Biochemist: The target is a bacterial protein containing a GIY-YIG domain. Its sequence is: MNEAILYILYSPLHKAIKIGISDISGRRFASHRTKGWILIKYWHFFERDKARQVESIVLNTLRQRHGHFLDKADMPQNGYTETFDASKITRRALIRMVNKAIKES

Our starting binder is a nanobody: EVQLVESGGGLVQAGGSLRLSCAASGSTFRLGIGRWYRQAPGKQRELVASINPEGRIYYVDSVKGRFTISRDNAENTLYLQMNSLKPEDTAVYYCWDVFVRRSFKEYWGQGTQVTVSS

Here is the predicted structure of the unmutated complex.
Amino acid sequence: MNEAILYILYSPLHKAIKIGISDISGRRFASHRTKGWILIKYWHFFERDKARQVESIVLNTLRQRHGHFLDKADMPQNGYTETFDASKITRRALIRMVNKAIKES
Amino acid sequence: EVQLVESGGGLVQAGGSLRLSCAASGSTFRLGIGRWYRQAPGKQRELVASINPEGRIYYVDSVKGRFTISRDNAENTLYLQMNSLKPEDTAVYYCWDVFVRRSFKEYWGQGTQVTVSS
Repeated sequence: MNEAILYILYSPLHKAIKIGISDISGRRFASHRTKGWILIKYWHFFERDKARQVESIVLNTLRQRHGHFLDKADMPQNGYTETFDASKITRRALIRMVNKAIKES
Repeated sequence: EVQLVESGGGLVQAGGSLRLSCAASGSTFRLGIGRWYRQAPGKQRELVASINPEGRIYYVDSVKGRFTISRDNAENTLYLQMNSLKPEDTAVYYCWDVFVRRSFKEYWGQGTQVTVSS
């Protein structure tokens, strides 16, 4: 079993929201938490490839509509290309996108 | 402080049934991804069953159709119903959970012995 968690984070500092994938230990999520990112919601997948499919669908939709929000100077750790302006996309809307992508994949 | 406490283990004859319970203590924590593991003498600990917050379930092939994992979110309790027990199921059974509040932290129960006699 090669499982994964897909997560949504919020940064009060940057007013940004992000989506990402971590292994079951949550190590990648923990790295972002030390930089002030707050967990909004996560989804567990028994198969990592399904988590990647869902993430890809959501990221493609978001990038087409918003582009990424933070650059490397704002977020020196990895993942800045997966960030979005929290004033342009609500937590509820992002959760709905993920749930819809789960149904379609 | 979070503690997982297993109960329901014991000695049973082959073909019998046992129900394991795992109660999570700590008023601020909720069950996340719940699992049962087992470890037979001289063997590595192995996954038995897993249930996620979405309600999706995984079983290892050796227990499919015989074991049922479930959870009660109101009571913060994880269950394993074990039917048609075999001597090969003899092991210490461990509850495992990842609590998701501020971090993904895993917690283990102390283990409960299940012994299946022929």

Where does it sit?

Structural biologist: On a patch formed by target strand residues including I5 and L39 to H44, helix residue F29, and loop residues including M1, E3, I24 to G26 and F46. Numbering is sequential along each chain, with no antibody scheme. All structures and outcomes here are computed predictions, plausible but unmeasured.

Biochemist: Does Y58→F, in the binder's CDR2, leave binding unchanged?

Structural biologist: Yes, essentially unchanged in the prediction. Either ring lies against target M1 and F46, so the hydroxyl seems dispensable. The starting design remains the incumbent, our best so far.

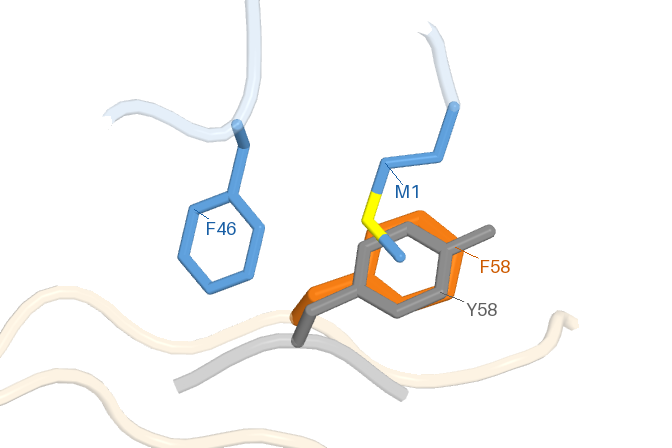
Y58→F beside target M1 and F46, with old side chains gray, new ones orange and target residues blue throughout. Here and below, any dashes link polar atoms that lie close in one sampled model; the text counts only contacts that most of the models share.

Biochemist: Suppose I33→K/P53→I/F104→Y were present. Would this be a poorer binder?

Structural biologist: Yes, a far poorer one is predicted, with no reliable placement. In the incumbent, I33 meets target H44, P53 meets Y42, and F104 nestles among I5, G26, F29 and Y42. Adding charge or a hydroxyl to these largely nonpolar contacts may be costly, but no single change can be blamed.

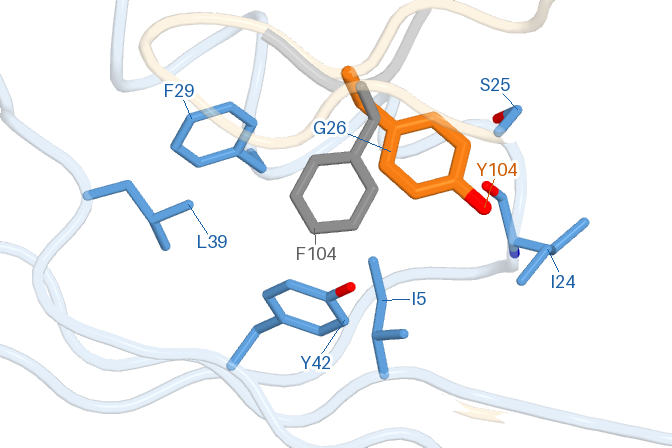
F104→Y overlaid on the earlier pose, near target I5, F29 and Y42.

Biochemist: True or false: relative to the incumbent, F104→L would favor binding.

Structural biologist: False; it is expected to disfavor binding. Leucine keeps target F29 but loses I5, G26 and Y42, and the binder's R102 loses its backbone hydrogen bond to target R33. The smaller side chain probably leaves this CDR3 contact underfilled.

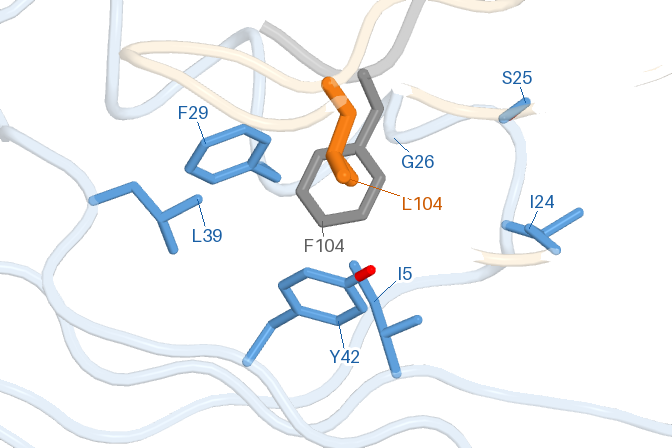
F104→L near target I5, G26, F29 and Y42.

Biochemist: Does I33→F, in CDR1, strengthen the binder's hold?

Structural biologist: No, predicted binding gets weaker. The ring keeps target H44 and adds I24 and Y42, so the contacts don't explain the loss. Touching more of the target need not mean fitting it better.

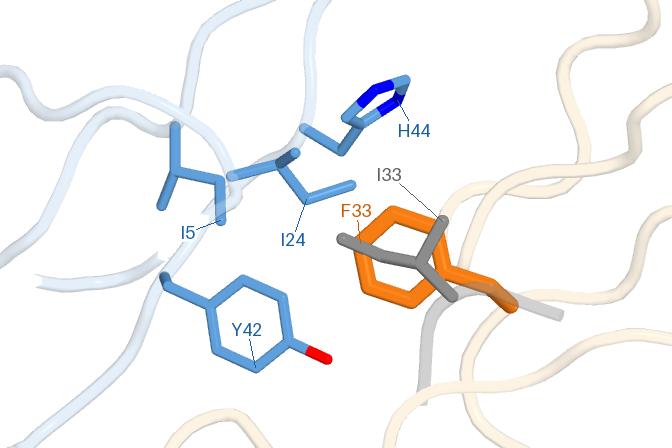
I33→F among target I24, Y42 and H44.

Biochemist: Is S50→I/Y58→M/S103→D a stronger binder than the incumbent?

Structural biologist: No, it is modelled as equivalent. I50 adds target M1 to serine's contact with F46, M58 covers both as tyrosine did, and D103 only grazes R33. The binder's N52 loses its hydrogen bond to the target H44 backbone, perhaps offsetting any gain.

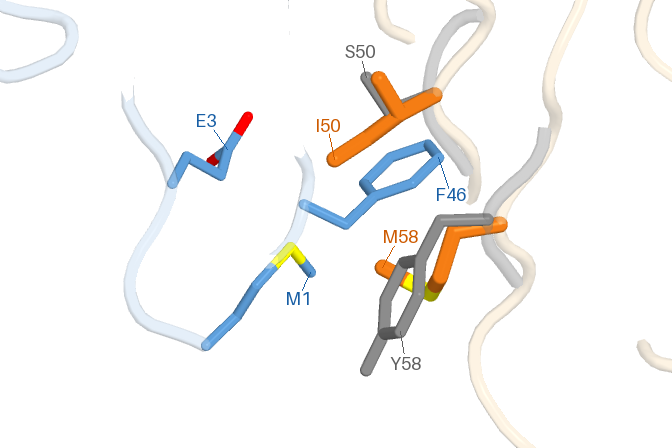
Y58→M and S50→I near target M1, E3 and F46.

Biochemist: Is V98→L/R102→D/F104→W an improvement or a regression?

Structural biologist: A predicted improvement, and the new incumbent. L98 reaches target I24, where valine had no stable contact. W104 keeps I5, G26 and F29, trades Y42 for Y7 and S22, and hydrogen bonds to the I24 backbone, which phenylalanine's ring cannot do. D102 gives up the backbone bond to target R33 but removes a positive charge from beside that arginine. Any of these could contribute.

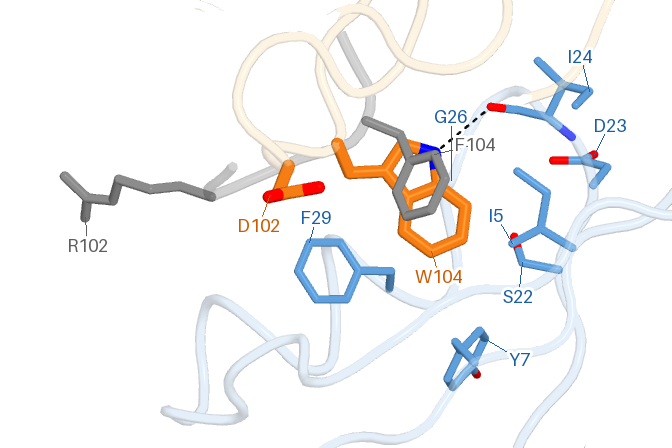
F104→W and R102→D, with target I5, Y7, S22, I24 and F29.

Biochemist: Does G32→V/I33→Q/W104→H leave binding unchanged?

Structural biologist: No, computed binding drops sharply, and the model cannot settle on a pose. G32 only skimmed target Y42, but I33 rested against Y42 and H44, and W104 covered the patch around F29. Making both more polar may remove too much hydrophobic surface.

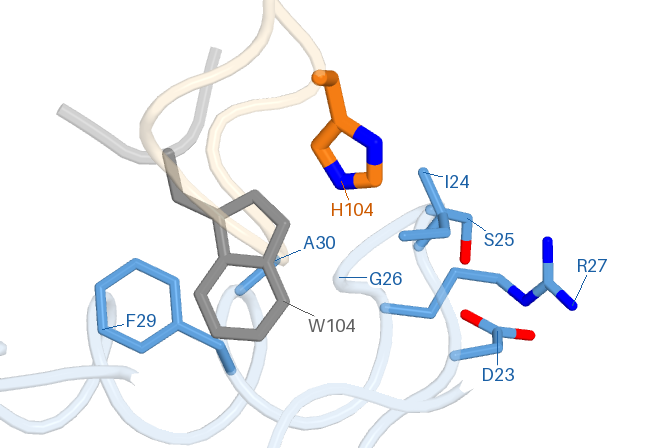
W104→H overlaid on the earlier pose, near target I24, G26 and F29.

Biochemist: With G32→P/P53→S/F99→Y, would the binder become poorer?

Structural biologist: Yes, much poorer by prediction. P32 gains contact with target Y42, but S53 loses it, and Y99 abandons phenylalanine's contacts with L39 and Y42. The net loss of nonpolar cover on that strand is a plausible cause.

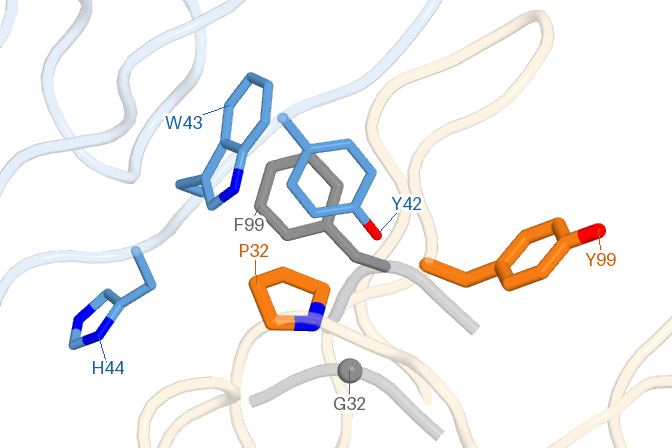
G32→P and F99→Y near target Y42, W43 and H44, with the old binder overlaid on the new pose.

Biochemist: True or false: I57→T/V100→I/S103→T would favor binding.

Structural biologist: True, in the model, and this becomes the incumbent. Where V100 had no lasting contact, the longer isoleucine reaches target I5 and Y42. T57 and T103 merely brush F46 and R33. The binder's D102 gains a backbone bond to R33, while W104 loses its bond to I24. I100 is an appealing explanation, though it isn't isolated.

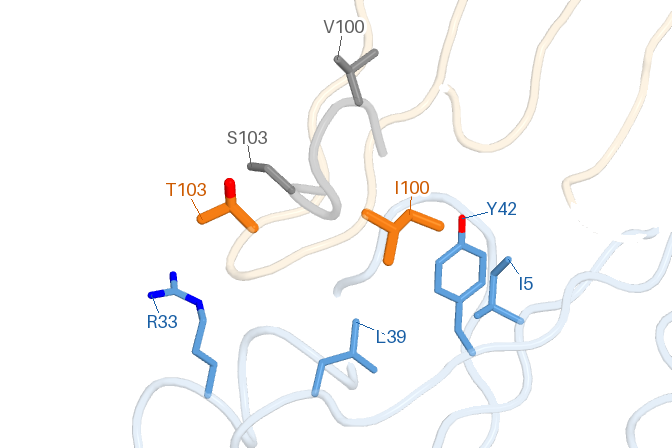
V100→I and S103→T near target I5, R33 and Y42, with the old binder overlaid on the new pose.

Biochemist: Does R35→N/E54→L/R56→K strengthen the hold?

Structural biologist: No, predicted binding gets much weaker, without a trustworthy pose. R35 formed a salt bridge with target E3, which neutral asparagine cannot reproduce. That is my main suspect, although R56 also leaned on F46 and E54 lay lightly along Y42 to H44.

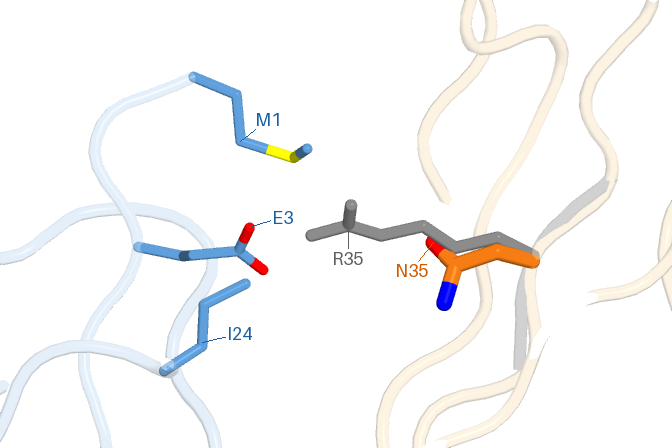
R35→N overlaid on the earlier pose, near target M1, E3 and I24.

Biochemist: Is I33→Y/R35→Y/R101→F a stronger binder?

Structural biologist: No, it is expected to be far weaker, and its placement is uncertain. The charge pairing with target E3 is again removed, and a ring replaces I33 beside H44, where phenylalanine was unfavorable. R101 had only slight contact with F29 and L39.

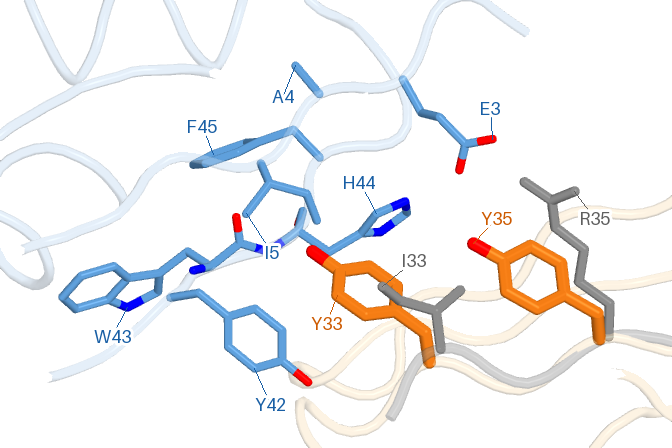
I33→Y and R35→Y overlaid on the earlier pose, near target E3, Y42 and H44.

Biochemist: Is D102→T an improvement or a regression?

Structural biologist: Neither; it is predicted to perform on par. The hydrogen bond to target R33 uses the binder's backbone and survives, so a negative charge seems unnecessary here.

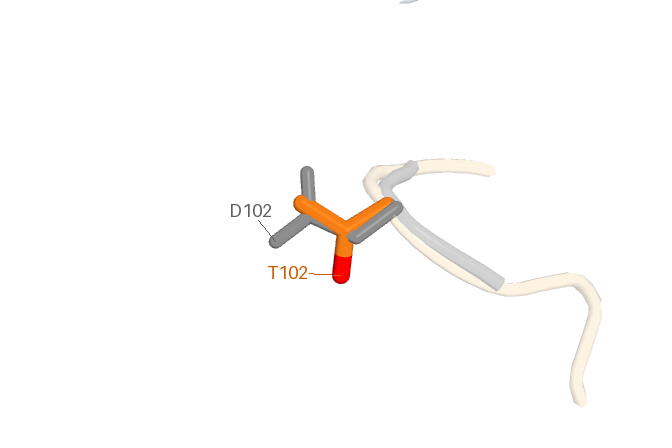
D102→T, with no target residue close enough to be drawn.

Biochemist: Does R56→Y/I100→N/D102→G leave binding unchanged?

Structural biologist: No, modelled binding goes down. Y56 still meets target F46 and G102 keeps the bond to R33. Polar N100, however, leaves I5 and Y42 for L39, and the binder's W104 trades S22 and I24 for Y42. Losing isoleucine's hydrophobic fit may be the cost.

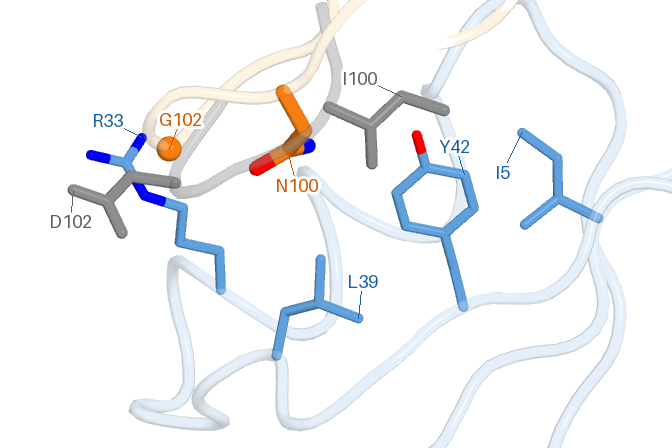
I100→N and D102→G near target I5, R33, L39 and Y42.

Biochemist: Suppose I33→L/R56→L/R101→Q were present. A poorer binder?

Structural biologist: No, about as good as before in the prediction. L33 keeps target H44, L56 keeps F46, and Q101 skims F29 and L39 as arginine did. Neither arginine's charge appears essential in this design, which we leave aside.

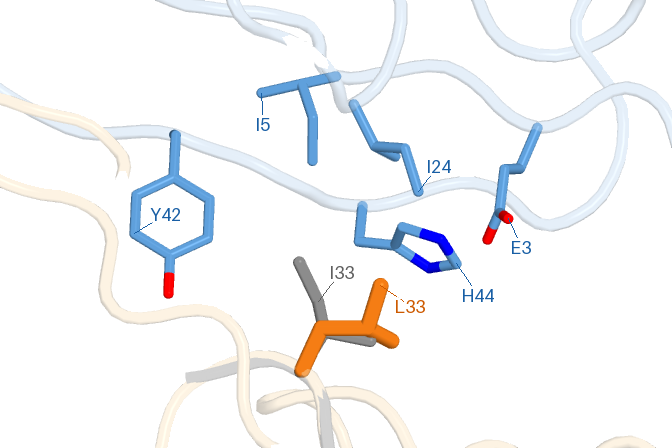
I33→L among target I5, I24, Y42 and H44.

Biochemist: True or false: D102→E would favor binding.

Structural biologist: False; computed binding is unaffected. The longer acid keeps the same backbone bond to target R33 and gains no salt bridge.

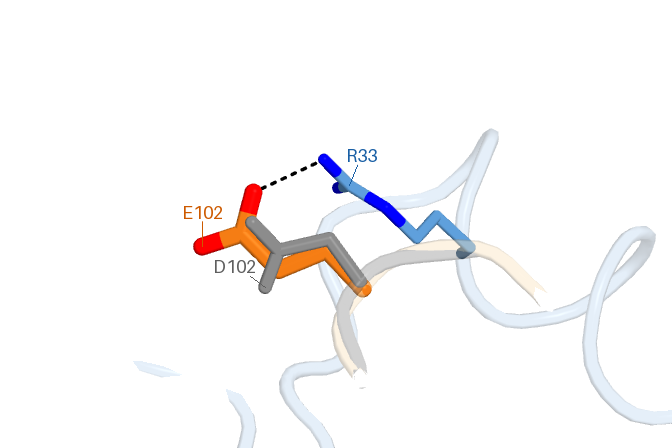
D102→E beside target R33.

Biochemist: Does R56→N/T57→I/W104→I strengthen the hold?

Structural biologist: No, predicted binding stays roughly where it was. Positions 56 and 57 keep their contacts with target F46. I104 retains G26 and F29 but loses I5, S22, I24 and S25. A new hydrogen bond from the binder's E54 to the H44 backbone might compensate. Evidently a ring at 104 isn't required in every context, and the incumbent stands.

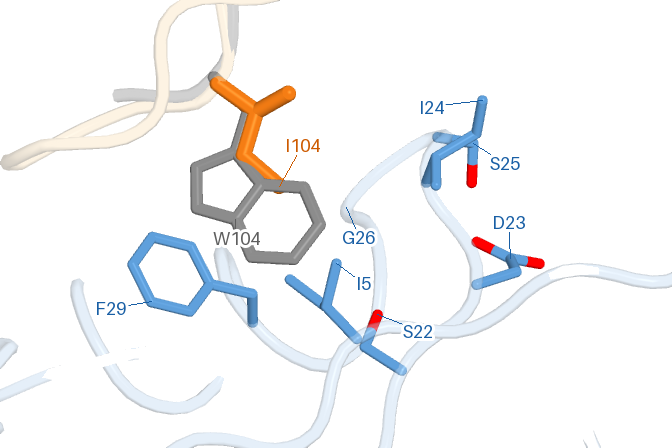
W104→I near target I5, I24, G26 and F29.

Biochemist: Is the G32→Q variant a stronger binder?

Structural biologist: Yes, it is predicted to be stronger and becomes the incumbent. Glycine hardly reached target Y42, whereas glutamine's amide can span the gap and hydrogen bond to it. The binder's R101 and W104 also gain bonds to the backbones of target I40 and I24, while D102 loses its bond to R33. The gain belongs to this one change, though it may act partly through CDR3.

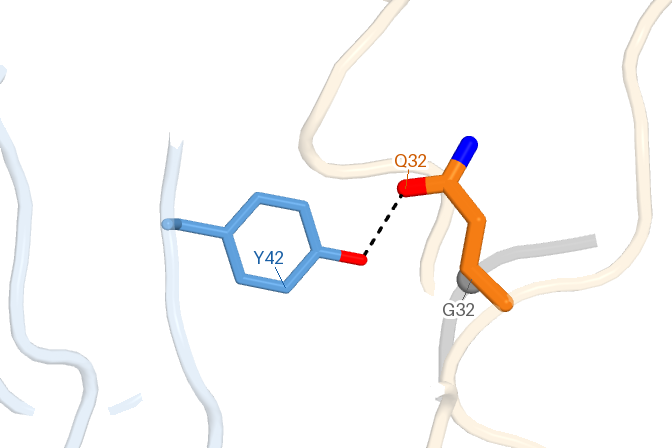
G32→Q beside target Y42.

Biochemist: Is N52→I/T57→Y/R101→M an improvement or a regression?

Structural biologist: A large predicted regression. I52 still touches target H44 and F46 but cannot make asparagine's hydrogen bonds to the H44 side chain and backbone. M101 exchanges the I40 backbone bond for contact with L39 and Y42, and Y57 loses a faint touch on F46. New polar contacts form elsewhere, including binder E54 with target K41, but apparently don't repay the losses.

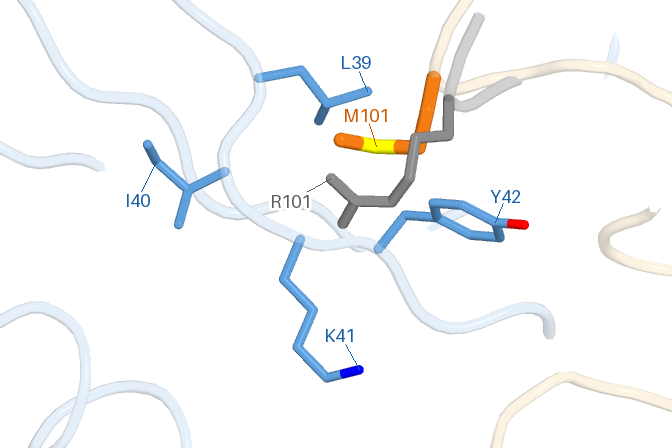
R101→M near target L39, I40, K41 and Y42.

Biochemist: Does I33→M/S50→F/W104→R leave binding unchanged?

Structural biologist: No, it falls steeply in the model. M33 and F50 both broaden their contacts around target H44, yet binder N52 and R101 lose their bonds to the target backbone. R104 bonds to the backbone of I24 and S25 but abandons I5, G26 and F29. Crowding, or a charge at that hydrophobic patch, could be responsible.

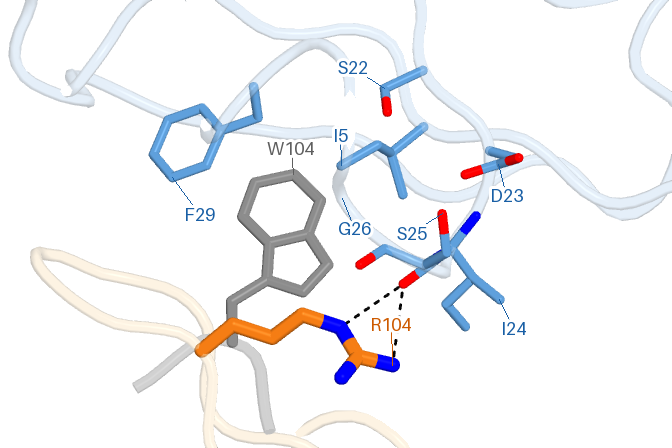
W104→R near target I5, I24, S25 and F29.

Biochemist: Which design is best overall?

Structural biologist: The one carrying G32→Q/I57→T/V98→L/V100→I/R102→D/S103→T/F104→W. It is predicted to bind far better than the start, with a confidently modelled interface. Its sequence is: EVQLVESGGGLVQAGGSLRLSCAASGSTFRLQIGRWYRQAPGKQRELVASINPEGRTYYVDSVKGRFTISRDNAENTLYLQMNSLKPEDTAVYYCWDLFIRDTWKEYWGQGTQVTVSS

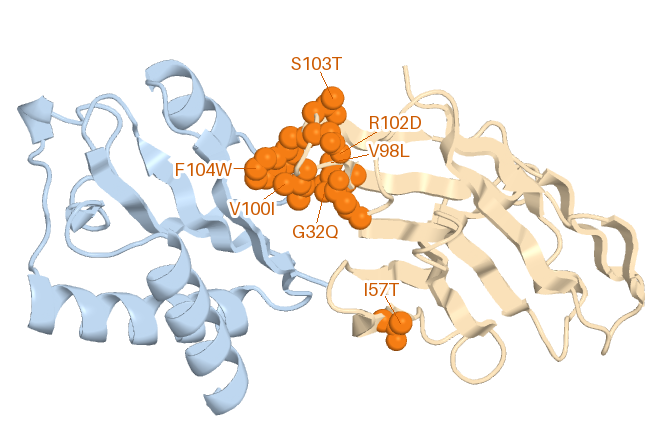
The final complex, with the target pale blue, the binder pale orange and side chains that differ from the start as orange spheres.

Biochemist: So what does this target want from a binder?

Structural biologist: The predictions favor hydrophobic CDR3 side chains: L98 against target I24, I100 against I5 and Y42, and W104 over I5, G26 and F29, although isoleucine there is tolerated in one combination. Around them they favor well-placed polar partners: Q32 for target Y42, R35 for E3, N52 for H44, and perhaps R101 for the I40 backbone. Of the favorable changes, only glutamine at 32 is isolated.

They also favor keeping isoleucine or leucine at binder position 33 and proline at 53, while 56, 58 and 102 accept variety. They argue against rings at 33 and, less certainly because these changes came in groups, against removing R35 or N52 or putting strongly polar side chains at 100 or 104.